The binder, an antibody Fv, covered a surface made of β-strands, neighbouring loops and the C-terminal tail of a putative Se/S carrier protein-like domain-containing protein from Bacillota. All structures and outcomes described here were computed, not measured.

Target sequence: MNLDSYYVATFYSTNYALKCEKILKTKNLNIKLIPVPRQVSSNCGLAARFSPECLSIFLDLCKEGTIEVEGVYSVEKDGKSLTFTELDLT

Starting antibody: VH: EVQLVESGGGLVQPGGSLRLSCAASGFPLSYKWIHWVRQAPGKGLEWVAEFLPKDGSTYYADSVKGRFTISADTSKNTAYLQMNSLRAEDTAVYYCARANLVITETQIRKPLAYWGQGTLVTVSS VL: DIQMTQSPSSLSASVGDRVTITCRASQSIDDALAWYQQKPGKAPKLLIYSADKLQSGVPSRFSGSRSGTDFTLTISSLQPEDFATYYCQQVFSLPSTFGQGTKVEIK

Computed backbone of the complex, before any changes:
Amino acid sequence: MNLDSYYVATFYSTNYALKCEKILKTKNLNIKLIPVPRQVSSNCGLAARFSPECLSIFLDLCKEGTIEVEGVYSVEKDGKSLTFTELDLT
Amino acid sequence: EVQLVESGGGLVQPGGSLRLSCAASGFPLSYKWIHWVRQAPGKGLEWVAEFLPKDGSTYYADSVKGRFTISADTSKNTAYLQMNSLRAEDTAVYYCARANLVITETQIRKPLAYWGQGTLVTVSS
Amino acid sequence: DIQMTQSPSSLSASVGDRVTITCRASQSIDDALAWYQQKPGKAPKLLIYSADKLQSGVPSRFSGSRSGTDFTLTISSLQPEDFATYYCQQVFSLPSTFGQGTKVEIK
Repeated sequence: MNLDSYYVATFYSTNYALKCEKILKTKNLNIKLIPVPRQVSSNCGLAARFSPECLSIFLDLCKEGTIEVEGVYSVEKDGKSLTFTELDLT
Repeated sequence: EVQLVESGGGLVQPGGSLRLSCAASGFPLSYKWIHWVRQAPGKGLEWVAEFLPKDGSTYYADSVKGRFTISADTSKNTAYLQMNSLRAEDTAVYYCARANLVITETQIRKPLAYWGQGTLVTVSS
Repeated sequence: DIQMTQSPSSLSASVGDRVTITCRASQSIDDALAWYQQKPGKAPKLLIYSADKLQSGVPSRFSGSRSGTDFTLTISSLQPEDFATYYCQQVFSLPSTFGQGTKVEIK
């Protein structure tokens, strides 16, 4: 089964993830907290998953310092497995 | 803005020691793969070492293994390269670099997205 | 260890020319290949990762491609600021290795 491409953000702690979720609710963005994918090493067990239409806005919020993330990965299917590519946030 | 600034280069005699510093800003150092890459005068690039401060994973090129040690002080957001038993062939500009990861099912690949300006180490009698 | 062989070692070209630089891996590295630009007295700058992915902030005249173990960096229309030495790097396995470099000179 093919997956659509999506993005995963990781956080330094659960507090960062929950702060991010609160901010994103005020901006009416379709972004969901998920368990961090096992392929991605992270300090915290929560990650945010979002679709490509949210990427531009999400990255702008990171650059302006409104939300703080450990990293953002683009996720693409490679056969039956996933490739995670760390994005340049600066 | 991500920045890496190396310091600590200089002239040293064979058999001597130097410690290089890599001061990071714009990100917490402990969560990113940090690399040392060197370039001898008029020559190409050589990977020297990499590590992840968060869990202490470290890897060295065979040419420096046992002589060089990479470390970090997370309270200063600074990585270090301790170079002992220096040889003339260690003469190079030393760069600190940070990877952005590409993670596949079988690999963690580390293209070097950010680089410092480099610091020159000269080993000569 | 995986060896990376670049060609040519140097070339001269005019502004507006299409330039190609080749890098060959001694064994399969999938698409785990990066390209760097280095100007005199400066640090390398990442141009391309994963063989053909353009790094953020890099002009679209730069592109990469792969055929088996042969990798190509292309500059579609050479600009004066593209005078530099270019390096490939395999990021497939340790020790990570670089090609020997290709110096591009502007006429």

Antibody residues carry H: or L: for the heavy or light chain, and target residues have no prefix. Numbering runs sequentially along each chain and follows no antibody scheme.

At the start, CDR-H3 lay along a target strand, with H:Leu101 and H:Ile103 making backbone hydrogen bonds to Glu86 and Phe84. CDR-H1 covered Tyr12 and supplied a salt bridge from H:Lys32 to Glu86, while the light chain rested against Thr85 and Asp88.

## Trial 1: H:Asp55Glu

H:Asp55, in CDR-H2, had no lasting contact with the target. Lengthening it by one methylene left predicted affinity about the same, and the starting design was retained. The glutamate grazed Ser41 and L:Gln55 gained a hydrogen bond to Asp88, but neither seemed to count for much.

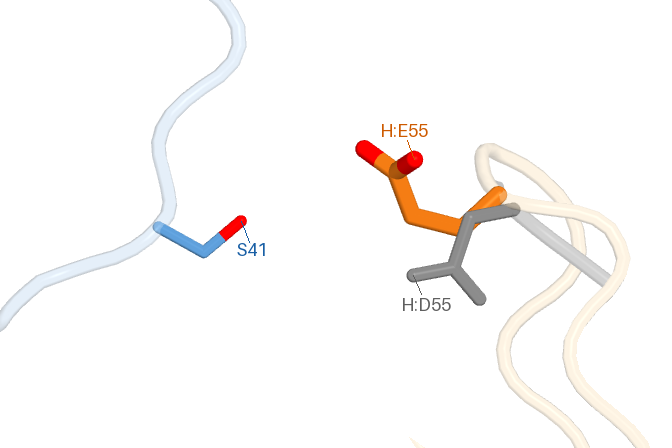
H:Asp55Glu beside Ser41, with the old side chain in gray, the new one in orange and the target in blue. Dashes in these pictures mark polar contacts in a single prediction; some don't hold up in repeat predictions, and the text doesn't count them.

## Trial 2: H:Thr104Asp + H:Glu105Arg

In CDR-H3, H:Thr104 brushed Leu82 and Thr83, and H:Glu105 lay against Ser81. The double swap was predicted to impair binding severely and was dropped. The new residues kept those contacts, and L:Gln55 again bonded to Asp88, so the contacts did not explain the loss.

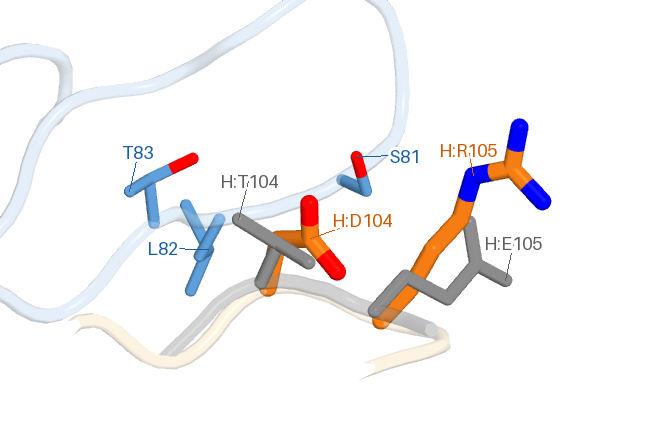
H:Thr104Asp + H:Glu105Arg with Ser81, Leu82 and Thr83.

## Trial 3: H:Thr58Ile + H:Val102Thr

H:Thr58 in CDR-H2 made no persistent contact, while H:Val102 in CDR-H3 skimmed Thr83, Phe84 and Thr85. Predicted affinity fell, and the pair was discarded. The contacts were unchanged. A hydroxyl may have suited the strand-pairing segment less well than valine's methyl group, but the two swaps were not separated.

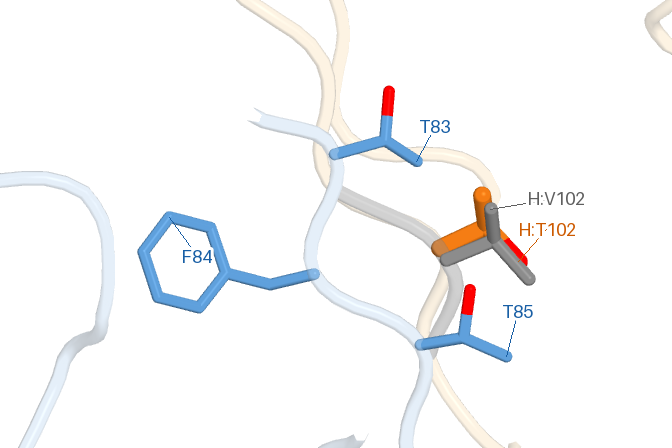
H:Val102Thr alongside Thr83, Phe84 and Thr85.

## Trial 4: H:Asn100Pro

H:Asn100 sat against Glu86, just ahead of the strand-pairing segment of CDR-H3. Proline here was strongly disfavored by the calculation and was not kept. The variant could not be placed reliably on the target. Proline restricts the backbone and lacks an amide hydrogen, so it may have distorted the loop.

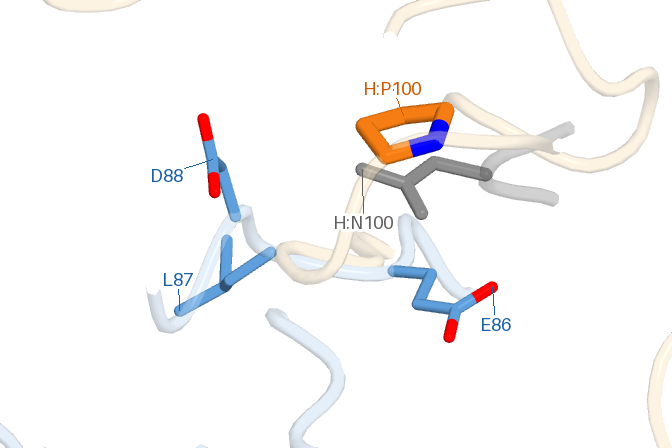
H:Asn100Pro, overlaid on the earlier design's pose, near Glu86, Leu87 and Asp88.

## Trial 5: H:Tyr114Arg

At the end of CDR-H3, H:Tyr114 leaned on Asp88 and hydrogen-bonded to it. Arginine was predicted to improve binding, and this variant became the best design so far.

H:Arg114 kept the packing, formed a salt bridge with Asp88 and bonded to the backbone of Leu89. Its neighbours also engaged Asp88, H:Arg98 through a salt bridge and H:Asn100 through packing and a hydrogen bond. The gain probably came from surrounding one carboxylate with positive charges and hydrogen-bond donors.

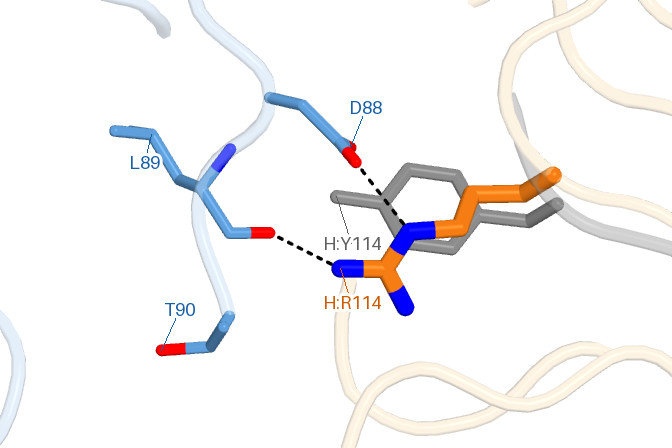
H:Tyr114Arg with Asp88, Leu89 and Thr90.

## Trial 6: H:Asn100Glu

H:Asn100 now touched Asp88 and shared a hydrogen bond with it. With glutamate, the modelled interaction got much weaker, so asparagine stayed. The new side chain still lay against Asp88, but its hydrogen bond was gone, as was one from L:Gln55. Repulsion between adjacent carboxylates was the likely cause.

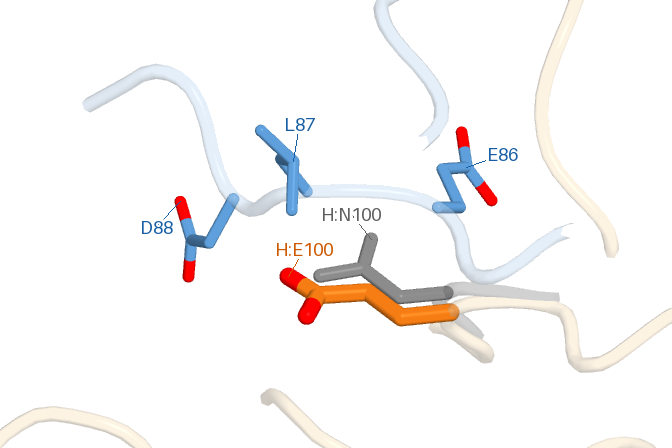
H:Asn100Glu next to Glu86, Leu87 and Asp88.

## Trial 7: H:Asp55Glu

H:Asp55, still without a regular partner, was lengthened again, this time in the design carrying H:Arg114. The swap was predicted to be tolerated but brought no gain and was left out. As before, glutamate only brushed Ser41, apparently too lightly to matter.

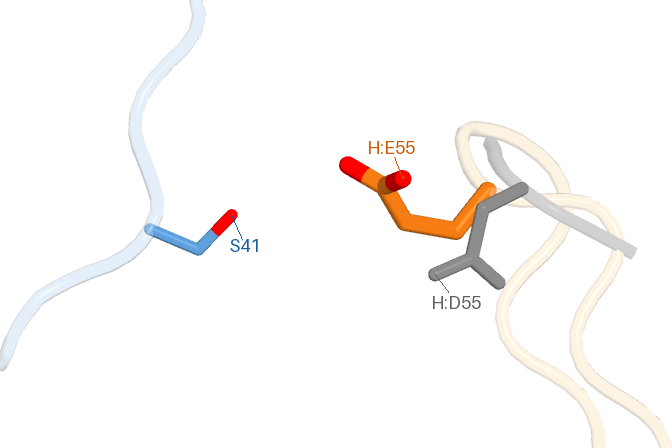
H:Asp55Glu and the target's Ser41.

## Trial 8: H:Arg98Asp + H:Glu105Lys

Two charges in CDR-H3 were reversed: that of H:Arg98, paired with Asp88, and that of H:Glu105, resting on Ser81. Predicted affinity fell sharply, and both swaps were rejected. No dependable binding pose emerged. Turning a partner of Asp88 into another acid was a plausible cause, although the lysine could also have contributed.

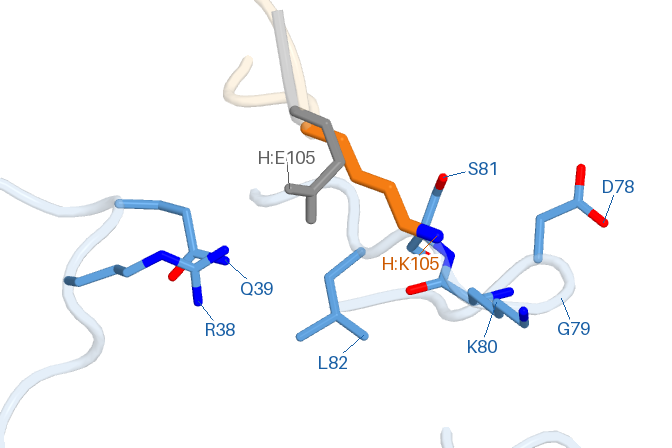
H:Glu105Lys, overlaid on the earlier design's pose, with Arg38, Gln39 and the stretch from Asp78 to Leu82.

## Trial 9: H:Pro28Arg + L:Tyr49Phe

H:Pro28 in CDR-H1 lay on Tyr12, and the framework residue L:Tyr49 lay on Thr85. Together the swaps were predicted to be advantageous, and both joined H:Arg114 in the best design so far.

H:Arg28 stayed against Tyr12 and added a hydrogen bond to Tyr16, in a target helix. L:Phe49 maintained the Thr85 contact without a hydroxyl. Arginine's longer reach may have helped, but neither swap was tested alone.

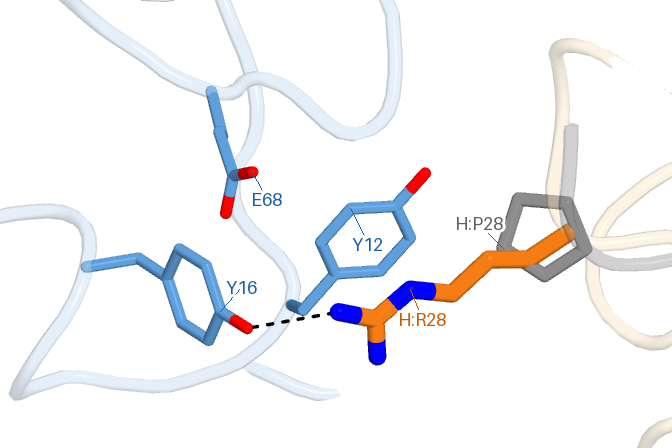
H:Pro28Arg with Tyr12, Tyr16 and Glu68.

## Trial 10: H:Arg28Tyr

An aromatic ring replaced the arginine that spanned Tyr12 and Tyr16. The modelled interaction was about as strong as before, and H:Arg28 remained. Tyrosine still covered Tyr12 but made no bond to Tyr16, and H:Arg114 lost its packing against Asp88. This suggested that neither the positive charge nor the Tyr16 bond was essential here.

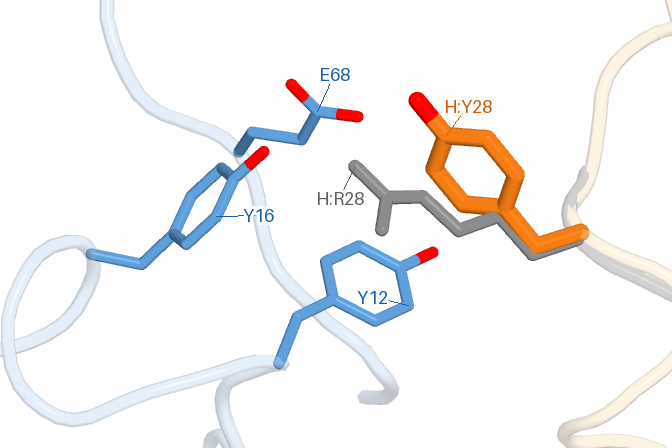
H:Arg28Tyr near Tyr12, Tyr16 and Glu68.

## Trial 11: H:Val102Leu

H:Val102, in light contact with Thr83, Phe84 and Thr85, was now changed on its own. Leucine was predicted to impair binding and was set aside. It packed more firmly against Thr83, so closer contact was no guarantee of benefit. Valine's β-branched shape favors an extended backbone, and its small, nonpolar side chain may have fitted this segment better.

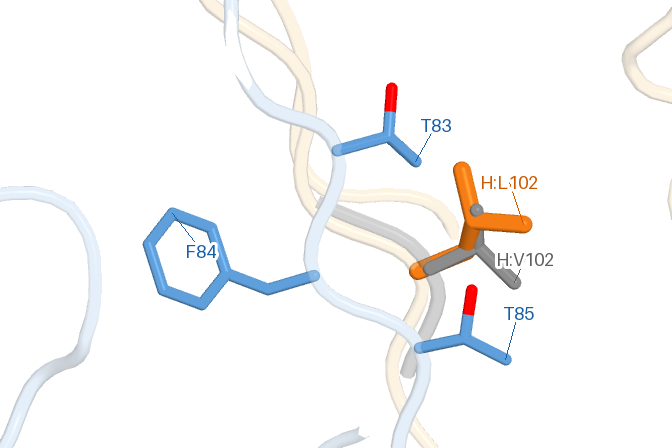
H:Val102Leu beside Thr83, Phe84 and Thr85.

## Trial 12: H:Arg28Pro + H:Arg114Tyr

Two arginines reverted to the starting residues: H:Arg28, which touched Tyr12 and Tyr16, and H:Arg114, which held Asp88 and the Leu89 backbone. The reversion was disfavored by the calculation, so both arginines stayed.

Proline kept only the Tyr12 contact, and tyrosine offered Asp88 a hydrogen bond in place of a salt bridge. L:Ser56 settled against Asp88, but H:Arg98 and H:Asn100 lost their bonds to it, and H:Lys54 lost its bond to Ser41. The thinner network around Asp88 probably contributed, though the effects of the two swaps could not be separated.

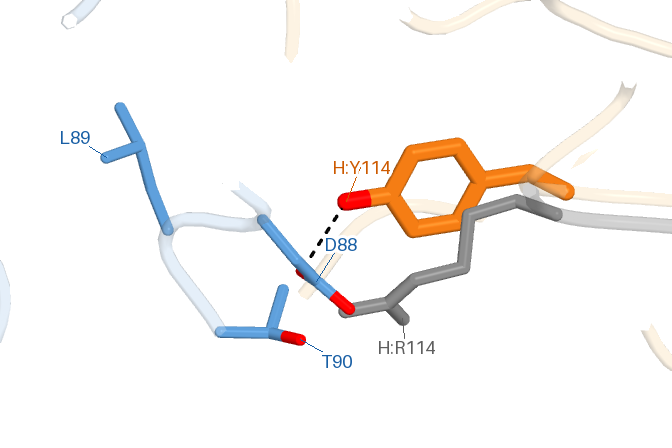
H:Arg114Tyr with Asp88, Leu89 and Thr90.

## Trial 13: H:Tyr31Thr + H:Leu101Asn

H:Tyr31 in CDR-H1 touched Tyr12, Asn43 and Glu70 and hydrogen-bonded to Asn43, while H:Leu101 held Glu86 through its backbone. Predicted affinity hardly moved, and the pair was not adopted.

H:Thr31 contacted Ser41, Ser42 and Glu70, bonding to the last, and H:Ser30 took over the bond to Asn43. H:Asn101 preserved the backbone bonds, which need no particular side chain. H:Lys54 let go of Ser41 and H:Arg114 packed less against Asp88, so gains and losses may have cancelled.

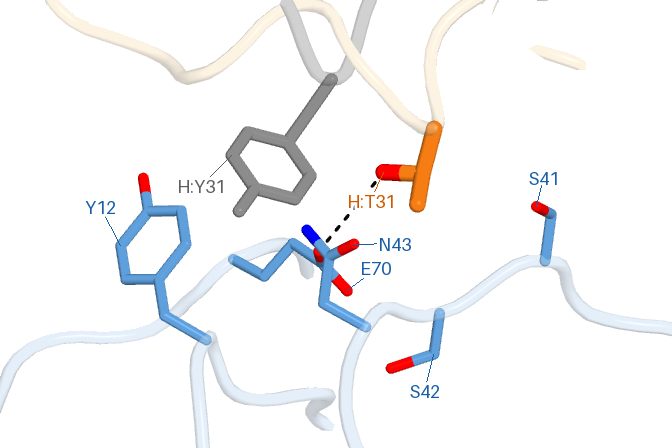
H:Tyr31Thr among Tyr12, Ser41, Ser42, Asn43 and Glu70.

## Trial 14: H:Lys54Asp

H:Lys54 in CDR-H2 donated a hydrogen bond to Ser41. Aspartate was predicted to be highly damaging, and lysine was retained. The shorter side chain found no stable partner. Since the Ser41 bond had vanished in the previous trial without a net penalty, the likelier cause was the reversal of charge near Glu70.

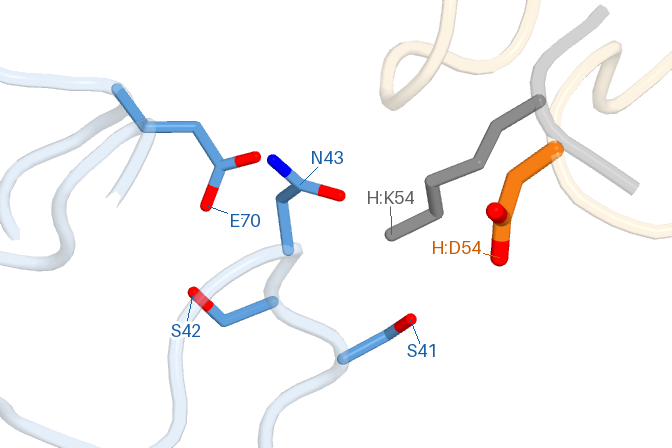
H:Lys54Asp with Ser41, Ser42, Asn43 and Glu70.

## Trial 15: H:Pro111Arg

H:Pro111, on the returning side of CDR-H3, had no sustained contact with the target. Predicted affinity rose with arginine, which was carried into the best design so far.

H:Arg111 hydrogen-bonded to the backbone of Glu86, H:Arg98 reached the backbone of Leu89, and H:Ala113 closed against Asp88. Meanwhile H:Tyr31 left Asn43, and H:Lys54 lost its bond to Ser41. A closer fit to the strand and tail seemed to outweigh these losses, perhaps helped by release from proline's rigidity.

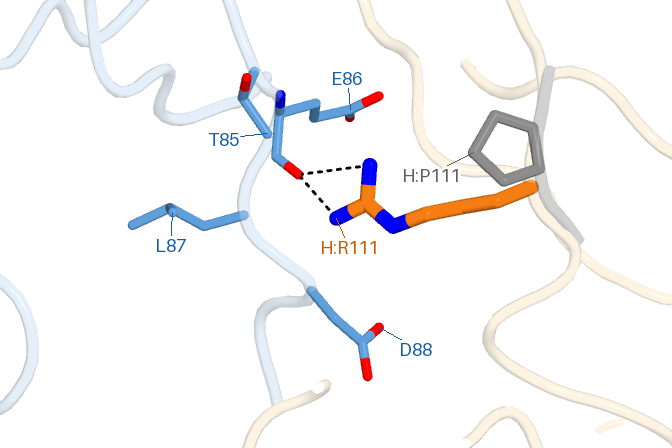
H:Pro111Arg alongside Thr85, Glu86, Leu87 and Asp88.

## Trial 16: H:Glu105Leu

H:Glu105 lay against Ser81 and by now also hydrogen-bonded to it. Leucine was predicted to be tolerated, without advantage, so glutamate stayed. The leucine kept only the packing, while the H:Thr104 backbone gained a bond to Gln39 and H:Ile103 lost its packing against Phe84. The carboxylate at this position therefore appeared dispensable.

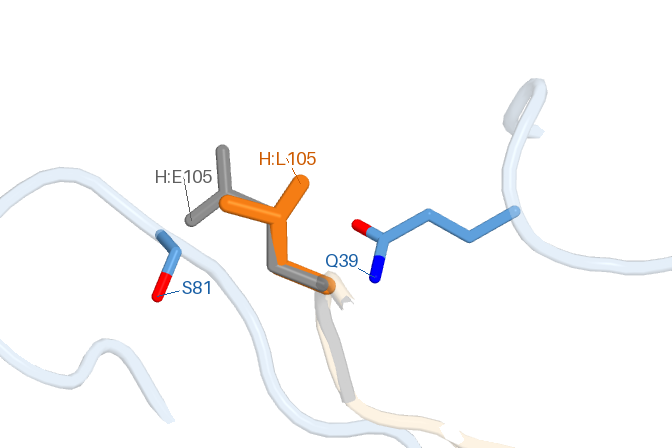
H:Glu105Leu near Gln39 and Ser81.

## The resulting design

The best design overall came from trial 15 and carried H:Pro28Arg + H:Pro111Arg + H:Tyr114Arg + L:Tyr49Phe. It was predicted to bind far better than the starting antibody, and its interface was modelled with confidence.

Final antibody: VH: EVQLVESGGGLVQPGGSLRLSCAASGFRLSYKWIHWVRQAPGKGLEWVAEFLPKDGSTYYADSVKGRFTISADTSKNTAYLQMNSLRAEDTAVYYCARANLVITETQIRKRLARWGQGTLVTVSS VL: DIQMTQSPSSLSASVGDRVTITCRASQSIDDALAWYQQKPGKAPKLLIFSADKLQSGVPSRFSGSRSGTDFTLTISSLQPEDFATYYCQQVFSLPSTFGQGTKVEIK

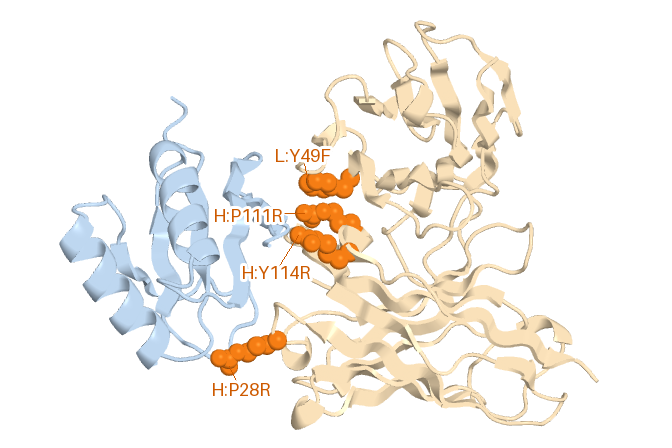
The whole final complex, with the target in pale blue, the binder in pale orange and the side chains that differ from the start as orange spheres.

## What this target wants from a binder

Above all, the predictions favored positive charges and hydrogen-bond donors facing the target's acidic residues. In the final model, Asp88 formed salt bridges with H:Arg98 and H:Arg114, accepted a hydrogen bond from L:Gln55 and lay against the neutral H:Asn100. Glu86 paired with H:Lys32, and its backbone with H:Arg111. Glu70 paired with H:Lys54, and Glu68 with H:Arg28.

They also favored an intact strand pairing through the backbones of H:Leu101 and H:Ile103, with valine between them and the isoleucine side chain against Gln39, Val40 and Phe84. Arginine and tyrosine served about equally at H:28, over Tyr12, and an aromatic ring at L:49 covered Thr85. There was some latitude at H:55 and H:105, and at H:31 and H:101 when changed together.

The clearest things to avoid, by these calculations, were an acid at H:54 or H:100, proline at H:100 and leucine at H:102. Acids at H:98 or H:104, bases at H:105, isoleucine at H:58 and threonine at H:102 were disfavored only in paired swaps, so their individual effects remained uncertain.